Interviewer: The target is vitelline membrane outer layer protein 1 homolog: MGPSASTALLLTISCCMWSTEPQQFSSVLSVPNGGSWGEWGPASFCSYGYANGFSLKVEKEQVLGDNTAVNGIRLYCNDSTEIESRVGPWGTWTRKRLCPGGYLVTFSLRVEPHQKMLDDTAVNNIGFKCSGGANLIGFGTKWGKFGPWSDSCSIGICGMKTRVEDAQGISDDTALNDVLFYCC

The starting design is a 92-residue minibinder: QQQDAEEQRQRQLQQEQDQIYAQKRQIRARIRANNAQALQQDLANGAGDLQGEQAYQQLQARVARFQKKQAPLFAQRDRLYDRLDRVFMQMN

Predicted complex (target, then binder):
Amino acid sequence: MGPSASTALLLTISCCMWSTEPQQFSSVLSVPNGGSWGEWGPASFCSYGYANGFSLKVEKEQVLGDNTAVNGIRLYCNDSTEIESRVGPWGTWTRKRLCPGGYLVTFSLRVEPHQKMLDDTAVNNIGFKCSGGANLIGFGTKWGKFGPWSDSCSIGICGMKTRVEDAQGISDDTALNDVLFYCC
Amino acid sequence: QQQDAEEQRQRQLQQEQDQIYAQKRQIRARIRANNAQALQQDLANGAGDLQGEQAYQQLQARVARFQKKQAPLFAQRDRLYDRLDRVFMQMN
């Protein structure tokens, strides 16, 4: 039972450890105007495809009309999966926006900058470019301005994670603050 | 050069977006000031003293006047929102 069995076991363990990485991605897309409040959710990936559409979770505009925010992002993958990362508890999902051709490759956030008491930095909308050439704008909220476009994926976005500020007590202050997208 | 002309156009679009956002920020401030004023008036009138049909009608009239005051600001916000999105769709 000499060194042959021990050598084979070590090689098997090493091979399994290196081959067990769950999801590989080639790069991460980010934008500079996301907020720093809240907690990042887990990364979530399409099973084997790329995102070709999205929808947003959006609170209905209130009578006072001075604050609304996006609470989540859902990606629709061409492998029939729908993926989410962290999502706030309030609002409803909007209609899908789909690339007429290709996959999502680039994004920009529309963000209302940080305010003292009532409004932290919050995402109000998102735009994407599709590899097929179309640009998409979500059905977001009414405030903020768009920042610069992110870098582009070579093929498409295949995953994301979101940063969401949790509600504390009775306040309705949950909001999406930032997002990262993964290229594959 | 075509690349230089494209860069100049993108800078102009960025400036236009910034100008539109500055106008929206002023409108938001006015909306917030009106909301705070309406709340202050409600507190001064005393919560819980509304009784009877006459008091209910007076409350409805106050709400209607407030909504009429805010409506042009919401319309301005919505027009600027539409302009912002059109400018953004042209930016690279």

How does it sit?

Designer: Two helices lie across the target's strands and loops. The first runs from target K145 past E112 and W143 to L64, and the second returns past K142 to I137 and F146. All structures and binding effects here are computed, not measured.

Interviewer: What does R28->L do in the first helix?

Designer: Binder R28 forms a salt bridge with target E112, hydrogen-bonds to the D66 backbone and rests against W143. The candidate is a poorer predicted binder. It has no reliable modelled placement, so blaming the lost polar links is only a guess.

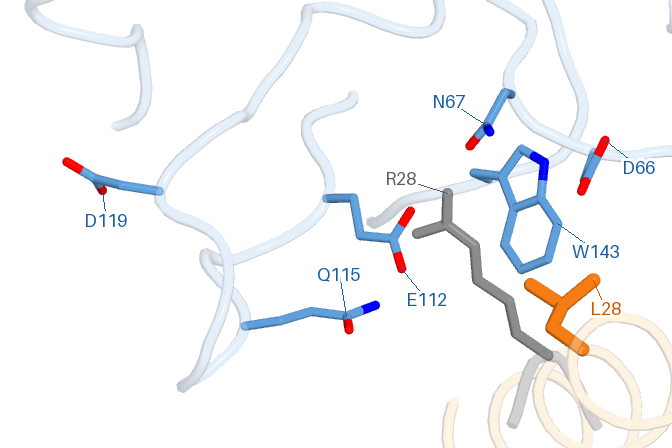
R28->L near target D66, E112 and W143, with the old side chain gray, the new one orange and target residues blue. In every panel, a dashed line is a polar contact in that particular model; the description keeps to bonds found in a majority of the models.

Interviewer: And F88->I, in the second helix?

Designer: Binder F88 sits among target S108, I137, F146 and W149. With isoleucine, the design is predicted to bind far more weakly. Its placement is uncertain, but a smaller, branched side chain probably cannot cover this largely hydrophobic patch.

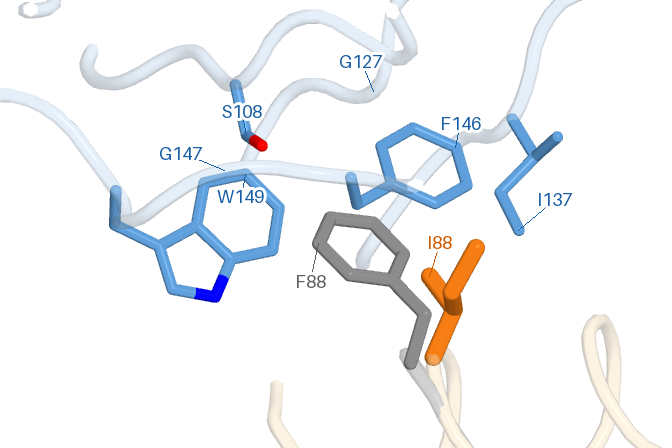
F88->I, overlaid on the earlier pose, near target I137, F146 and W149.

Interviewer: What about F88->Q, facing that same patch?

Designer: That is a far poorer predicted binder, again without a dependable pose. Neither an aliphatic nor a polar replacement serves, which suggests the broad aromatic ring matters.

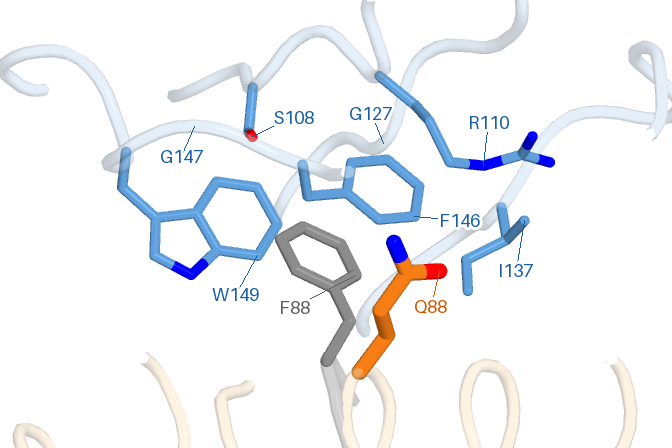
F88->Q, overlaid on the earlier pose, near target S108, I137, F146 and W149.

Interviewer: How does Q67->E fare?

Designer: Binder Q67, in the second helix, has no lasting contact with the target. The candidate is predicted to bind more tightly and becomes the working design. E67 lies against target V63, while binder D78 and L84 pick up packing with target K142 and K145. The helix may settle better, though the contacts don't explain why a negative charge helps.

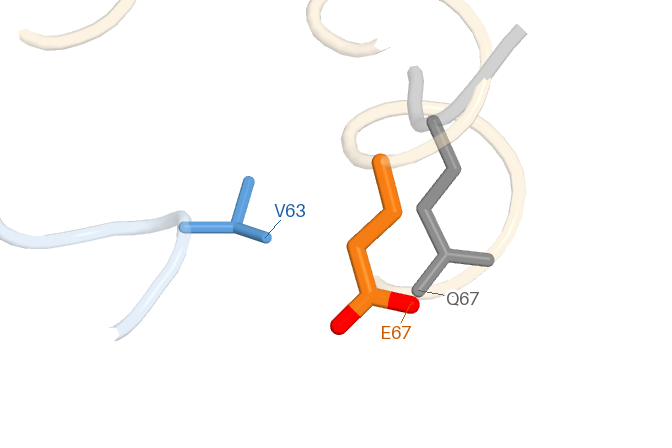
Q67->E beside target V63.

Interviewer: And M89->D?

Designer: Binder M89, late in the second helix, touches target N135 and I137. Aspartate makes a far poorer predicted binder. No trustworthy pose emerges, but a short, charged group probably suits the nonpolar I137 badly.

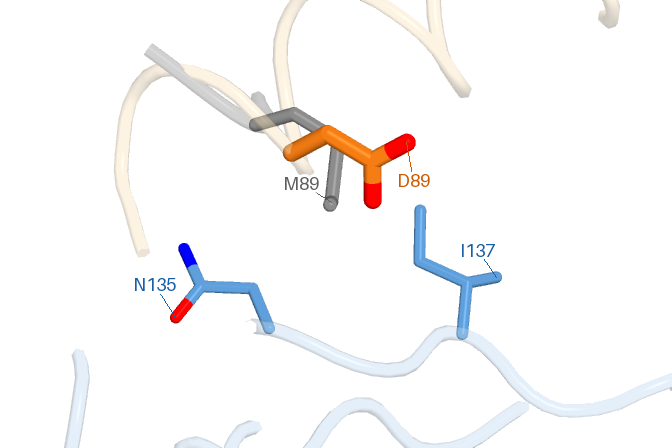
M89->D, overlaid on the earlier pose, beside target N135 and I137.

Interviewer: What happens with Y81->A?

Designer: Binder Y81 leans from the second helix onto target R110 and K142. Alanine gives a better predicted binder and joins E67 in the working design. A81 still touches target K142, whose salt bridge moves from binder D78 to D82, and binder R77 no longer crowds that lysine's charge. Binder N35 also gains a hydrogen bond to the target's V63 backbone. Removing the ring may let these neighbours pair more comfortably.

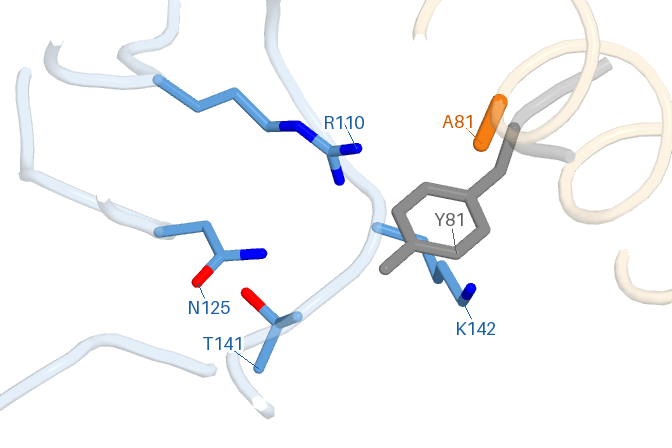
Y81->A near target R110 and K142.

Interviewer: And R77->Y, one turn away?

Designer: Binder R77 makes a salt bridge to target E61 and lies along K142 and W143. This candidate is predicted to bind far more weakly. Tyrosine keeps that packing but loses the bridge, the likely cost. Binder K24 and I31 also lose their packing against target W143.

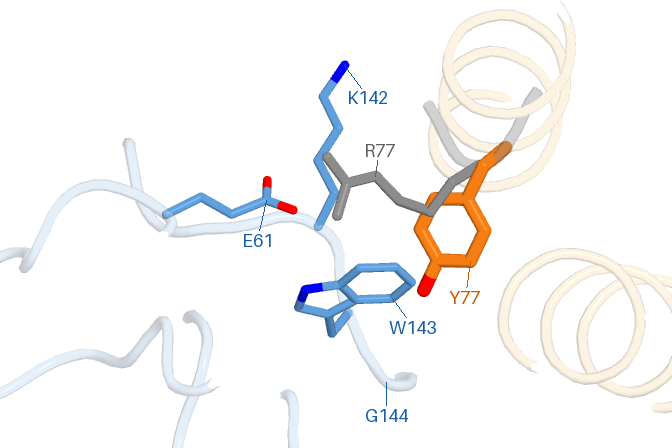
R77->Y among target E61, K142 and W143.

Interviewer: What does R28->L do in the current working design?

Designer: Here binder R28 pairs with both target D66 and E112, and retains its backbone bond and W143 contact. Once more, leucine is a poorer predicted binder. It touches target D66 and W143 without any polar link, and binder N35, F66 and Q70 lose contacts at target V63 and L64. Packing alone apparently does not compensate.

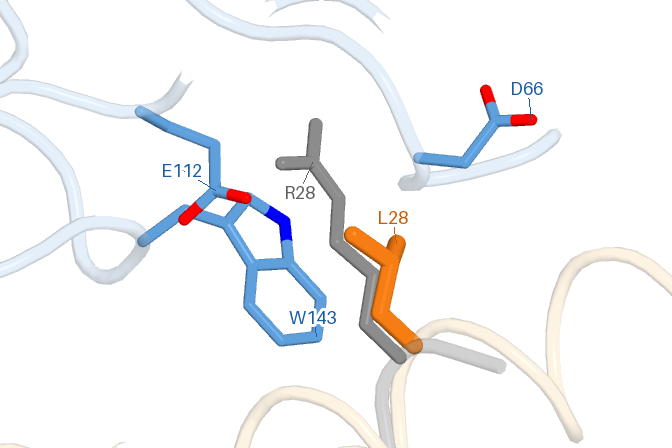
R28->L beside target D66, E112 and W143.

Interviewer: And R32->H?

Designer: Binder R32, in the first helix, has a salt bridge with target D66. Predicted binding is about the same, so the working design keeps arginine. Histidine makes no persistent contact, suggesting this bridge adds little.

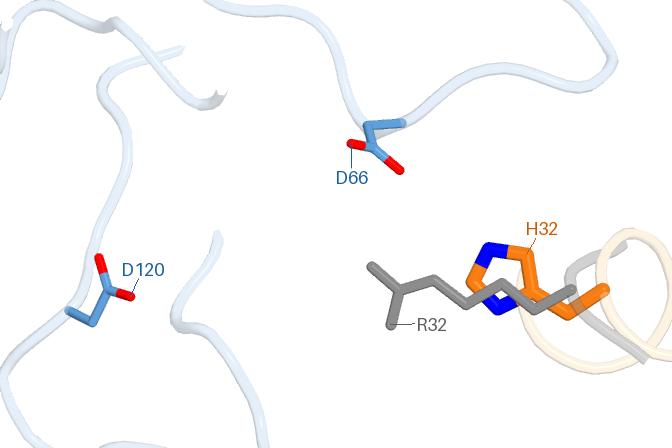
R32->H near target D66 and D120.

Interviewer: How about R77->Q, where arginine meets target E61, K142 and W143?

Designer: The result is a far poorer predicted binder. Like tyrosine, glutamine touches target K142 and W143 but cannot form the E61 salt bridge, and binder K24 and I31 again slip off W143. Both replacements point to that charge pair holding the region in place.

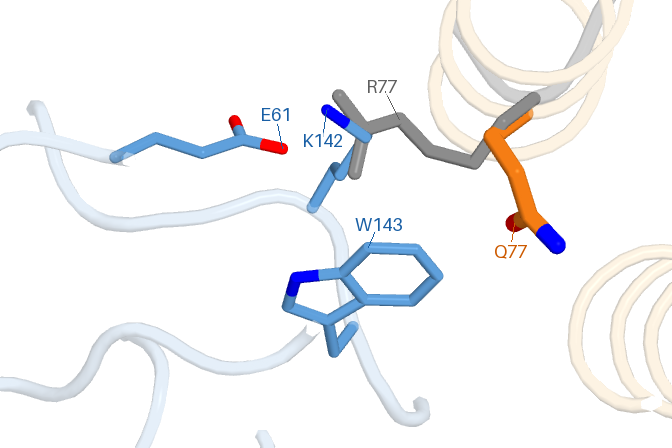
R77->Q among target E61, K142 and W143.

Interviewer: What about reversing a charge with R28->E?

Designer: That removes the arginine pairing with target D66 and E112. Predicted binding hardly changes, and the replacement is not kept. E28 still touches target W143 but sits near the like-charged E112. Binder R32 now bridges to E112 and reaches W143, which may offset the loss. No such handover appears with leucine.

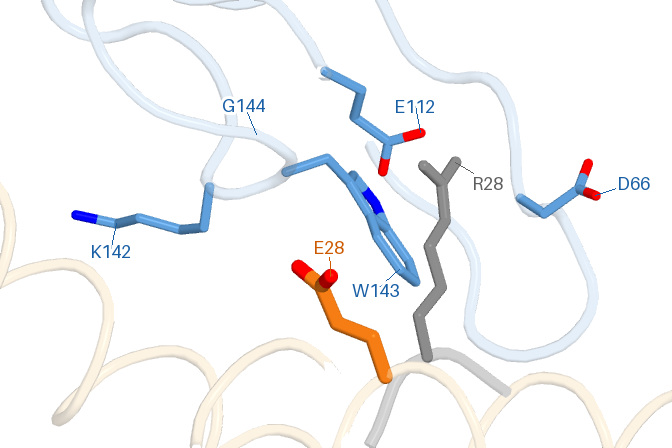
R28->E near target D66, E112 and W143.

Interviewer: And Y21->R?

Designer: Binder Y21, in the first helix, hydrogen-bonds to target E112 and covers P113, G144 and K145. With arginine, the design is predicted to bind more weakly. R21 touches only target K145, positive against positive, and binder D18 loses its salt bridge to that lysine. Repulsion and lost ring packing probably both contribute.

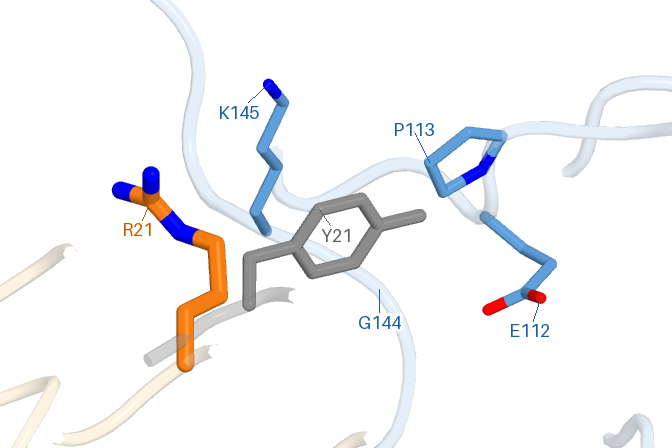
Y21->R near target E112, P113, G144 and K145.

Interviewer: What does L84->Y do?

Designer: Binder L84, in the second helix, only grazes target G144 and K145. The candidate is predicted to bind about as tightly, so leucine stays. Tyrosine contacts target R110, K145 and F146 and hydrogen-bonds to the F146 backbone. However, binder D18, N35 and M91 lose polar links, perhaps cancelling the gain.

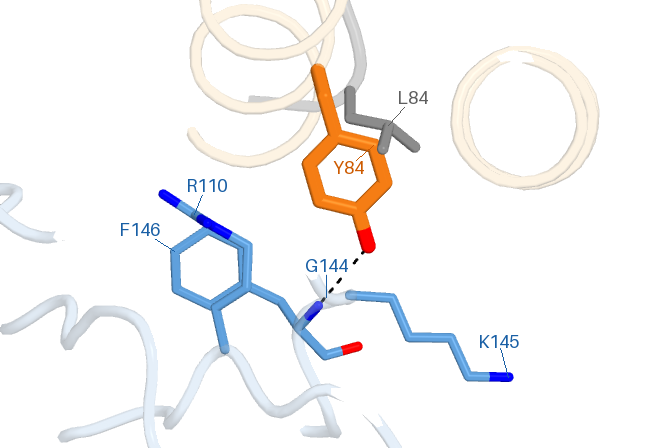
L84->Y beside target R110, K145 and F146.

Interviewer: And L84->E, from that same lightly touching leucine?

Designer: It is a better predicted binder and becomes the working design. E84 rests on target K145 and bonds to the F146 backbone, as tyrosine does, but adds a salt bridge with R110. Binder Q17 also gains a bond to that backbone. Matching the charge without disturbing other links is the likely advantage.

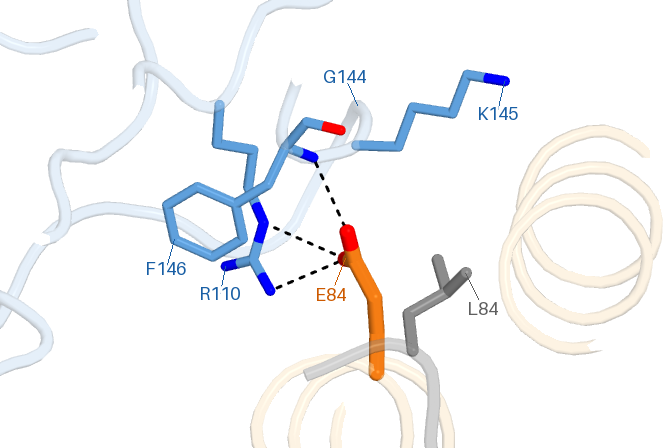
L84->E beside target R110, K145 and F146.

Interviewer: What follows from E84->F?

Designer: It replaces the glutamate engaging target R110, K145 and F146, and the candidate is predicted to bind more weakly. The ring touches K145 and F146 but offers neither salt bridge nor hydrogen bond, and binder Q17, D18 and M91 lose polar links too. This site seems to reward charge pairing over bulk.

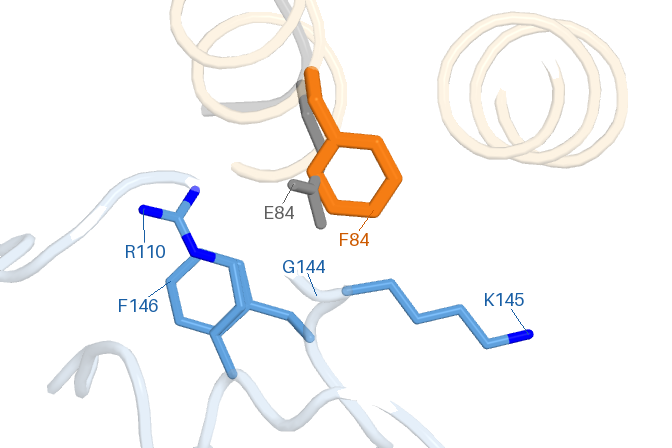
E84->F beside target R110, K145 and F146.

Interviewer: And Y21->F?

Designer: Binder Y21 now lies on target E112, G144 and K145, with its hydroxyl bonded to E112. Phenylalanine makes a comparable predicted binder and is not carried forward. The packing survives, and binder R25 gains a salt bridge to target E112. The ring seems to matter more than the hydroxyl, though that bridge may compensate.

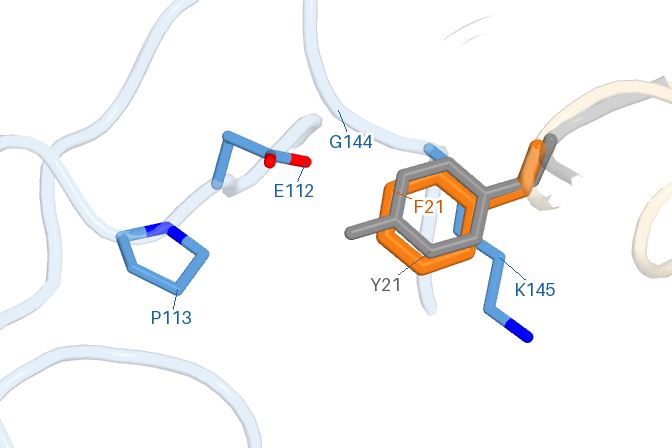
Y21->F near target E112, G144 and K145.

Interviewer: What about N35->M?

Designer: Binder N35, in the first helix, bonds to the target's V63 backbone and touches L64. Predicted binding is essentially unchanged, and asparagine stays. Methionine keeps the L64 contact without the hydrogen bond, so that bond may be dispensable.

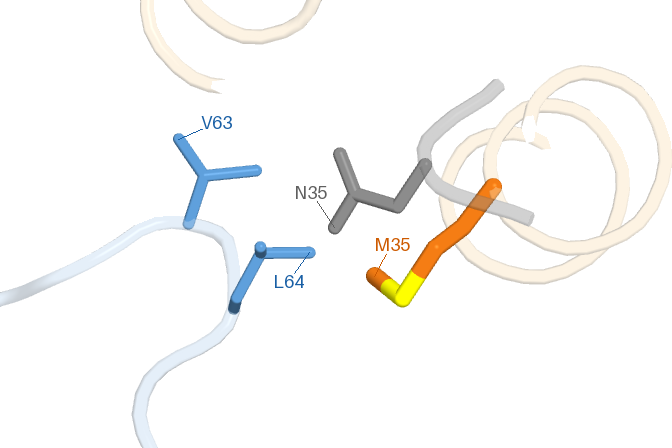
N35->M beside target V63 and L64.

Interviewer: Which design ranks best overall?

Designer: The one carrying Q67->E, Y81->A and L84->E. It has a confidently modelled interface and is predicted to bind far more tightly than the start: QQQDAEEQRQRQLQQEQDQIYAQKRQIRARIRANNAQALQQDLANGAGDLQGEQAYQQLQARVARFEKKQAPLFAQRDRLADREDRVFMQMN

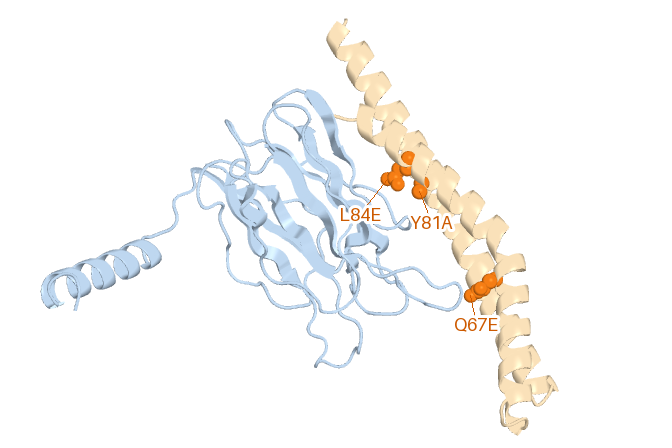
The final complex, with the target pale blue, the binder pale orange and side chains that differ from the start as orange spheres.

Interviewer: So what does this target want from a binder?

Designer: The predictions favor an aromatic ring at binder position 88 and methionine at 89, covering the target patch around I137, F146 and W149. They favor binder arginine at 77 facing target E61, and glutamate at 84 facing target R110. On the binder they also prefer a ring at 21, a small side chain at 81 and glutamate at 67. An arginine within reach of target E112 seems useful, whether from binder position 28 or 32, while histidine at 32 and methionine at 35 are each tolerated.

They argue against giving up the ring at binder position 88, placing aspartate at 89, removing the positive charge at 77, using leucine at 28, or setting arginine at 21 against target K145.